The target is a cupin domain-containing protein from Paenibacillus, and the sequence used here may represent only one domain of it. The site combines a helical stretch bearing both charged and nonpolar side chains with neighbouring strands and loops. The binder is a nanobody (VHH) of 123 residues. All structures and effects on binding are computed by a model that predicts complexes and rates their interfaces, and none is measured.

Target sequence: MTSHQTVPNERIVILNRYAEREWITVFPGEDVSIRVKGEDVNGEYTFLDLVEGPGKGTFIHYHEESDEIIHIIEGVAHIHLNGKEFDAVAGDIIVIPRGVAHGFINLTDSRLCMSIMYTPSGLENMFSDVIGKSKEEVVELVTTKYKTFIVGPLNNN

Starting nanobody, the first lead: QVQLQESGGGLVQAGSSLRLACAATGSSVSDYFMGWYRQAPGKQRGMVAIIINDSTTVYADSVKGRFTISRDNAKNTVYLQMNSLKPEDTATYYCHALNFGPDGISYKGTVYWGQGTQVTVSS

Folding the sequences together gives this model.
């Protein structure tokens, strides 16, 4: 950010059309579309869509620097949150403060679609950064740049 | 596959040093991303140190410059050298082993924990 003598930032109007979403395959069965980039909103937040195929999900992990808000759009997510497990269905909203361990997995035969907000932004860049990296590179990258830490498997079986 | 047993905790005064050890059986520590986490009462378990490979380590900001993680493959043991201990370091310290799945980076990996060792730092 420049000094106090710069031109004040103007708020811009953003329209990201659902039908024109661009997708990134992060891992087999996990696709992401960045709907609002943090760079376009002064780093204040980001929105993305996440699709998990049957059997796909995350480790139990936490983000040190950002809150996460999940809105279930389609399907059923099996959720771990702060030591408890439950299913979340379309229409549900889950608010995950930074530092809180969480994860989700699609245990159904249908796709799981979610909209996710992070605030402040930054974590949206992790999805593209990890593509094609070695295991060592991913662990270093997510822990140092993205302050994201894996603390357990969600599906032990 | 791997079983982890921590040792070396205790009650010490602020400014003291302790060395924690995590002895592994059933698998080699070199097969995992090894780390130390800690949990104070009423708090979530948080990262302290992770060893990526022999030359690359990651530390929580609160312990940088004071703590050192290391690995001895011959003894199948990971260590945490803790210097200049503060009351804020009081916690149960857990050894952590992470392996990713056969398809590379995926959610289907494994995570193993030790039972923990208590470190208490009095002022």
């Amino acid at each position: 950010m420049t000094s106090h003598q710069t031109v004040p930032n103007e708020r811009i109007v953003i329209l990201n059309r659902y039908a024109e979403r661009e997708w990134i395959t992060v891992f087999p069965g996990e696709d992401v579309s960045i709907r609002v980039k943090g760079e376009d909103v002064n780093g204040e937040y980001t929105f993305l869509d996440l699709v998990e195929g049957p059997g796909k999900g995350t480790f139990i992990h936490y983000h040190e620097e950002s809150d996460e808000i999940i809105h279930i759009i389609e399907g059923v997510a099996h959720i771990h949150l702060n030591g408890k497990e439950f299913d979340a269905v379309a229409g549900d909203i889950i608010v995950i403060p930074r530092g809180v361990a969480h994860g989700f997995i699609n245990l159904t035969d249908s796709r799981l679609c979610m909209s996710i907000m992070y605030t402040p932004s930054g974590l949206e860049n992790m999805f593209s950064d990890v593509i094609g990296k070695s295991k060592e590179e991913v662990v270093e990258l997510v822990t140092t740049k993205y302050k994201t830490f894996i603390v357990g498997p969600l599906n032990n079986n | 596959q791997v079983q982890l047993q921590e040792s070396g905790g205790g009650l010490v005064q602020a400014g003291s040093s302790l060395r924690l050890a995590c002895a592994a059986t059933g698998s080699s520590v070199s097969d995992y991303f090894m780390g130390w986490y800690r949990q104070a009462p009423g708090k979530q378990r948080g990262m302290v140190a992770i060893i990526i490979n022999d030359s690359t380590t990651v530390y929580a900001d609160s312990v940088k410059g004071r703590f050192t993680i290391s690995r001895d493959n011959a003894k199948n043991t990971v260590y945490l050298q803790m210097n200049s201990l503060k009351p804020e370091d009081t916690a149960t310290y857990y050894c952590h082993a992470l392996n990713f799945g056969p398809d590379g980076i995926s959610y289907k990996g494994t995570v193993y924990w030790g039972q923990g060792t208590q470190v208490t730092v009095s002022s």

Residues are numbered sequentially along each chain, without an antibody numbering scheme. Changes always refer to the nanobody.

## Candidate 1: H96Q/L98T

H96Q/L98T alters CDR3, where His96 hydrogen-bonds to the backbone of target Ile150 and Leu98 rests against target Phe59 and Ile150. Predicted affinity decreases sharply. The model cannot place the nanobody reliably, so new contacts are unknown. A disturbed hydrogen bond or the smaller, more polar threonine could each be responsible.

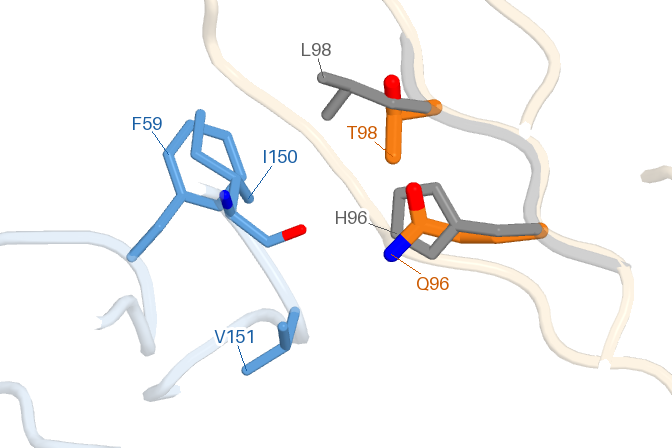
H96Q/L98T overlaid on the earlier pose near target Phe59, Ile150 and Val151, with old side chains gray, new ones orange and target residues blue. The close-ups each come from a single predicted structure, whose polar contacts are dashed; only those that persist from model to model count as bonds in the text.

## Candidate 2: I52N

I52N replaces a CDR2 isoleucine lying against Val139 and Glu140 of the target helix. The candidate is expected to be a much weaker binder, and no dependable pose emerges. A polar amide is probably a poor partner for valine and the aliphatic stem of glutamate.

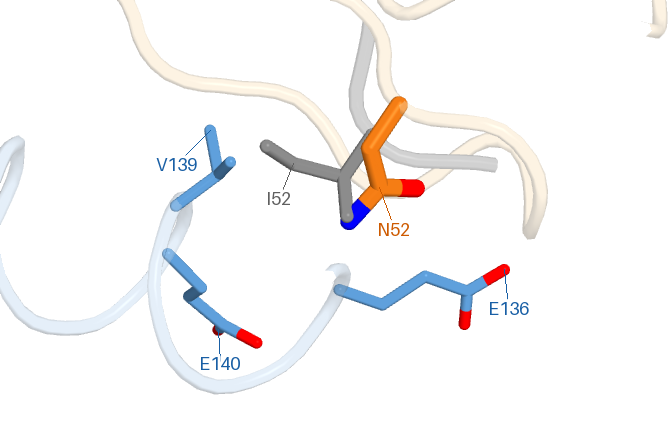
I52N overlaid on the earlier pose beside target Glu136, Val139 and Glu140.

## Candidate 3: G104L/G109R

G104L/G109R adds side chains in CDR3, where Gly104 grazes target Lys135 and Gly109 skims target Phe59 and Pro153. A large decrease in affinity is predicted. Leu104 reaches target Phe27 and Val138, and Arg109 meets Phe59, but nanobody Ile105 loses target Val138 and Tyr107 loses target Lys56. The added bulk may displace the loop, or the loop may need glycine's flexibility.

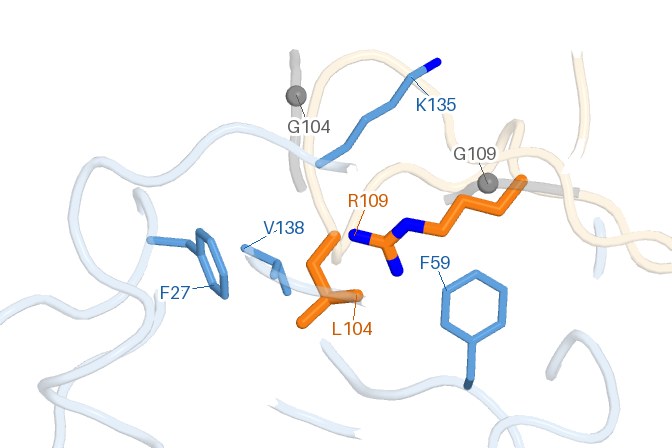
G104L/G109R with target Phe27, Phe59, Lys135 and Val138.

## Candidate 4: F33W/N53H

F33W/N53H enlarges Phe33 in CDR1, which covers target Lys135, Glu136 and Val139, and Asn53 in CDR2, which only brushes Glu136. This nanobody is expected to bind far more weakly. Its placement is uncertain, and although crowding against the helix is plausible, neither change can be singled out.

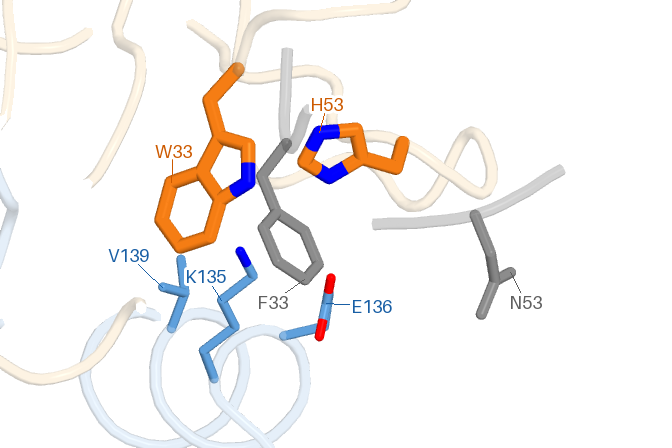
F33W/N53H with target Lys135, Glu136 and Val139.

## Candidate 5: T56R/G109Y

In T56R/G109Y, the CDR2 threonine being replaced touches target Glu140, while Gly109 lies at the edge of target Phe59 and Pro153. Predicted affinity stays about level, so the current lead stands. Arg56 forms a salt bridge with Glu140, and Tyr109 settles on target Phe59 and Ile150. However, nanobody Leu98 and Phe100 leave Phe59, and framework Tyr37 loses its hydrogen bond to the Ile150 backbone. Gains and losses may cancel.

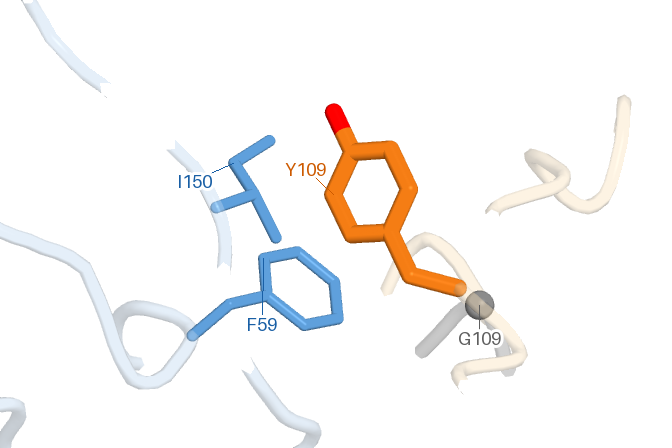
G109Y with target Phe59 and Ile150.

## Candidate 6: F33D

F33D exchanges the ring covering target Lys135, Glu136 and Val139 for a short acidic side chain. Predicted affinity falls steeply, and the model finds no convincing arrangement. Aspartate probably leaves Val139 uncovered and brings negative charge near Glu136, which the neighbouring Lys135 seems unable to offset.

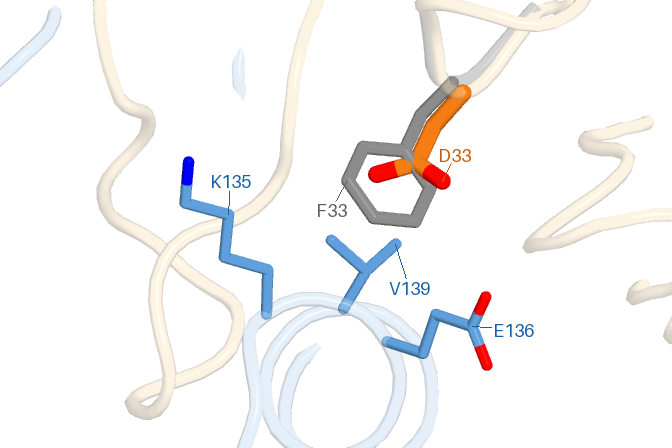
F33D overlaid on the earlier pose beside target Lys135, Glu136 and Val139.

## Candidate 7: I52A

I52A trims the side chain that contacts target Val139 and Glu140 to a methyl group. The result is expected to be a weaker binder. Ala52 touches target Glu136 instead, and nanobody Asp54 approaches that same acid. Hydrogen bonds from nanobody Gln44 to target Asn82 and from His96 to target Ile150 disappear. The missing bulk may let the nanobody shift into a less favourable position.

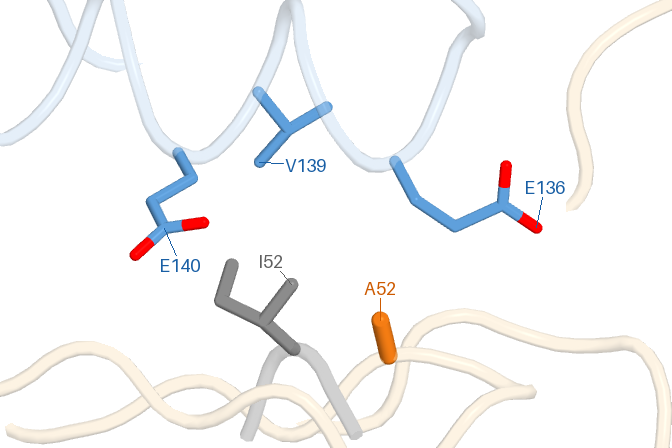
I52A with target Glu136, Val139 and Glu140.

## Candidate 8: I52L

I52L keeps the size and hydrophobicity of the residue facing target Val139 and Glu140 but moves its branch point. Affinity is predicted to decrease greatly, with no trustworthy pose. Taken with asparagine and alanine, this suggests that isoleucine's β-branched shape matters as well as its nonpolar character.

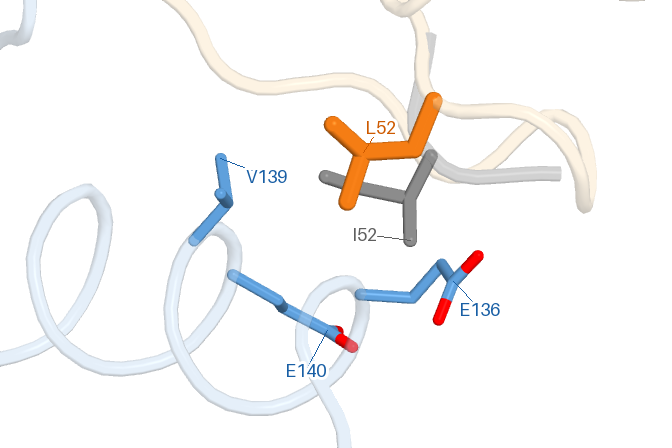
I52L with target Glu136, Val139 and Glu140.

## Candidate 9: F33L/G104K

F33L/G104K removes the ring from target Lys135, Glu136 and Val139 and puts a positive charge where Gly104 grazes Lys135. A much weaker binder is expected. Leu33 retains only Val139, and Lys104 remains marginal. CDR2 gains contact with target Thr143, but Ile52 slips off Val139, and Gln44 and His96 lose their hydrogen bonds to the target. Reduced coverage of the helix is a plausible cause, though repulsion between Lys104 and target Lys135 could contribute.

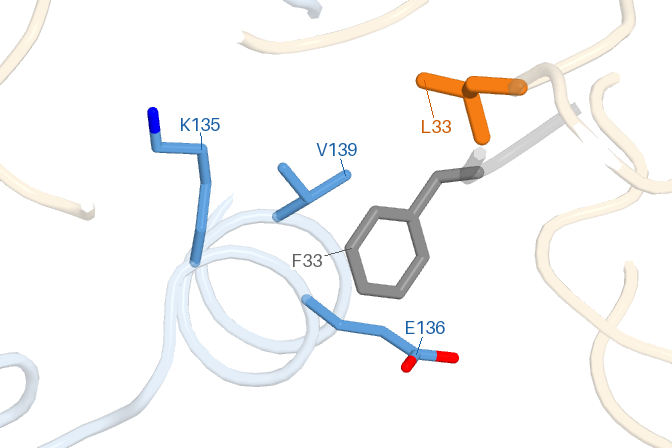
F33L with target Lys135, Glu136 and Val139.

## Candidate 10: F100L

F100L shrinks a CDR3 residue seated among target Phe59, Lys135, Val139 and Ile150. Predicted affinity increases substantially, and this candidate becomes the current lead. Leu100 gives up Ile150, keeps the other partners and adds target Val138, while nanobody Ile105 trades target Phe27 for Val142. A compact, branched side chain probably fits between the helix and Phe59 better than a rigid ring.

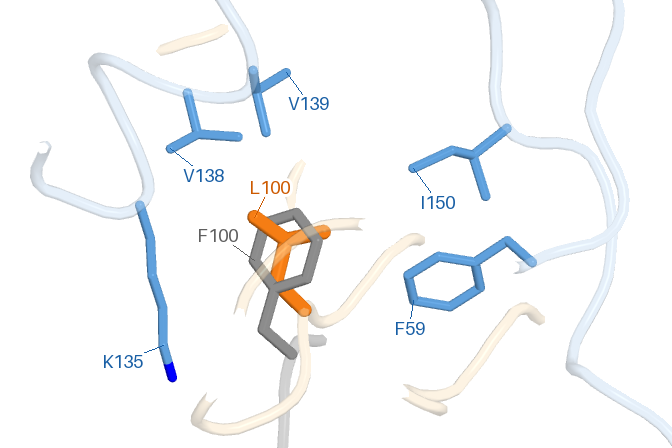
F100L with target Phe59, Lys135, Val138, Val139 and Ile150.

## Candidate 11: G101Q/Y107Q

G101Q/Y107Q places glutamines in CDR3 of the current lead, where Gly101 brushes target Lys135 and Tyr107 leans on target Lys56. The candidate is expected to be far weaker as a binder. Gln101 finds no lasting partner and Gln107 contacts target Phe27. Nanobody Leu100 and Ile105 lose target Val138 and Val142, respectively, and the Gln44 hydrogen bond to target Asn82 goes. Either change may have loosened the loop's fit to the helix.

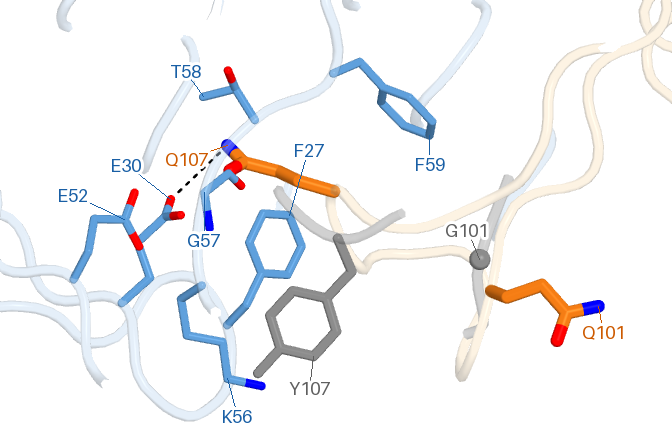
G101Q/Y107Q with target Phe27, Lys56, Gly57, Thr58 and Phe59.

## Candidate 12: G104A/K108G

G104A/K108G alters the CDR3 residues Gly104, now just reaching target Phe27 and Phe59, and Lys108, which touches target Asn155. Predicted affinity is essentially unchanged, and neither change is kept. Ala104 meets target Phe27 and Val138, Gly108 makes no persistent contact, and nanobody Asp103 forms a salt bridge with target Lys56. Meanwhile, nanobody Leu100 loses Val138 and Ile105 loses target Ile150, so the loop appears to exchange contacts of similar worth.

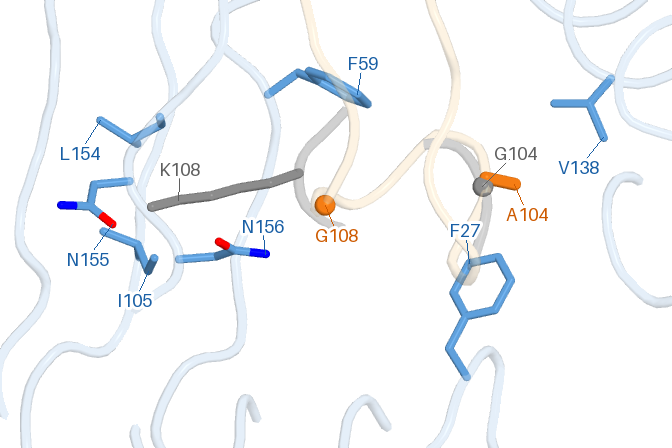
G104A/K108G with target Phe27, Phe59, Val138 and Asn155.

## Candidate 13: T56K/Y107G

T56K/Y107G replaces the threonine touching target Glu140 and the tyrosine resting on target Lys56. This candidate is expected to be a stronger binder and becomes the current lead, retaining F100L. The nanobody's new Lys56 forms a salt bridge with Glu140, while Gly107 only skims the target. Nanobody Asn53 gains target Glu136 and Val111 gains target Phe59, although Ile105 leaves target Val142 and Ile150. Charge pairing and a more flexible CDR3 may both help. Neither change is tested alone, and arginine made the same bridge in candidate 5 without a net predicted gain.

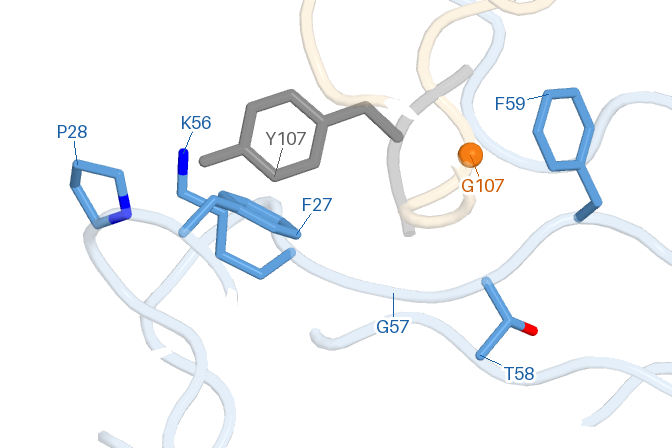
Y107G with target Phe27, Lys56, Gly57, Thr58 and Phe59.

## Candidate 14: I105L

I105L reshapes a CDR3 side chain that now contacts target Val130. No appreciable difference in affinity is predicted, and the current lead remains. Leu105 keeps Val130 and adds target Val138 and Val142. The position seems to accept either isomer, and the contacts do not explain why the broader reach brings no benefit.

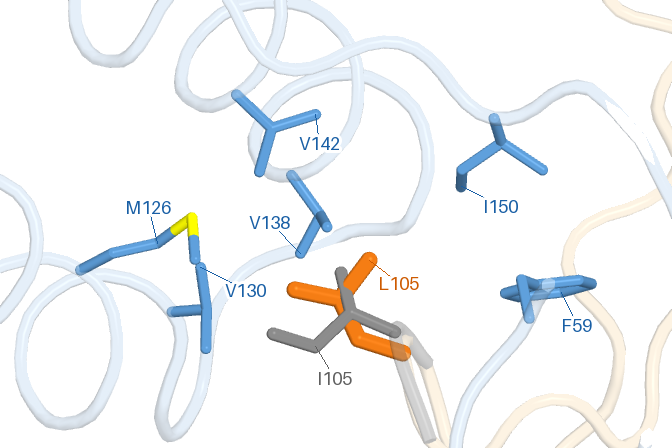
I105L with target Val130, Val138 and Val142.

## Candidate 15: L100M/G109E

L100M/G109E changes Leu100, nestled among target Phe59, Lys135, Val138 and Val139, and Gly109, at the fringe of target Phe59 and Pro153. Predicted affinity decreases. Met100 keeps Lys135 and Val139 but loses Phe59 and Val138, and Glu109 has no stable partner. A backbone hydrogen bond to Lys135 passes from nanobody Gly101 to Met100, and Val111 leaves Phe59. Unbranched methionine may fill the space less well, though the glutamate could also disturb the loop.

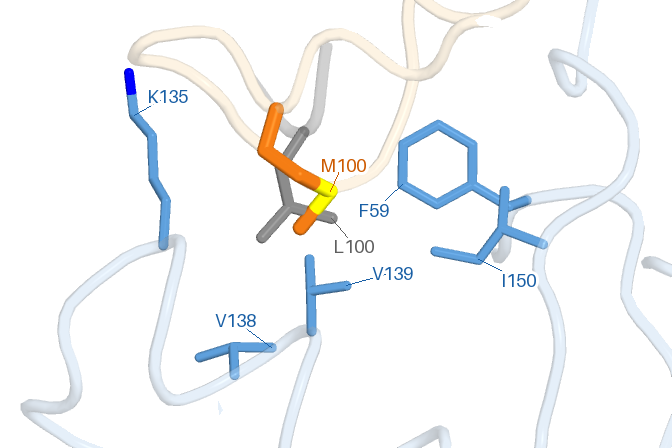
L100M with target Phe59, Lys135, Val138, Val139 and Ile150.

## The final design and what the predictions favor

The best design is candidate 13, carrying T56K/F100L/Y107G. Its interface is modelled with confidence, and it is expected to be a much stronger binder than the starting nanobody.

Final sequence: QVQLQESGGGLVQAGSSLRLACAATGSSVSDYFMGWYRQAPGKQRGMVAIIINDSKTVYADSVKGRFTISRDNAKNTVYLQMNSLKPEDTATYYCHALNLGPDGISGKGTVYWGQGTQVTVSS

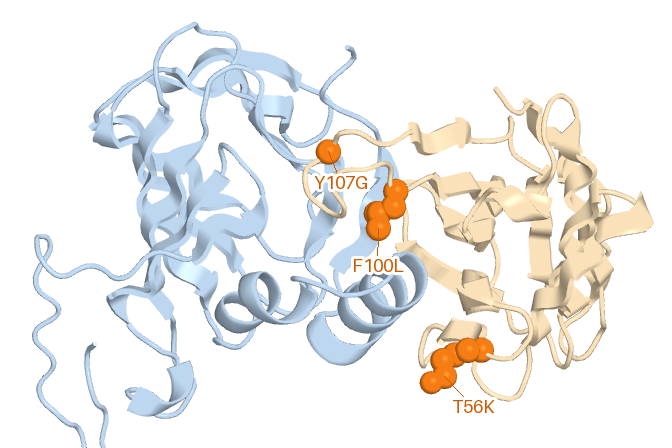
The final complex, with the target pale blue, the nanobody pale orange and side chains that differ from the start as orange spheres.

The predictions favor closely fitted nonpolar side chains around target Val139: phenylalanine at nanobody position 33, isoleucine at 52 and leucine at 100, where it spans the helix and target Phe59. Lysine at 56, opposite target Glu140, and glycine at 107 are favored as a pair. Position 105 accepts isoleucine or leucine.

Along the target strand, the predictions support keeping nanobody His96 and Leu98 together at Ile150. Framework Met47 and Trp113 also hydrogen-bond to target Tyr62 and Val151, respectively, though neither is varied here.

The clearest things to avoid are an acid at 33, asparagine, alanine or leucine at 52, and a return to phenylalanine at 100. Large side chains in place of the CDR3 glycines at 101, 104 and 109 never accompany a predicted gain, although each is tried only alongside another change. Added contacts are worth little in these predictions when they come at the cost of the existing fit.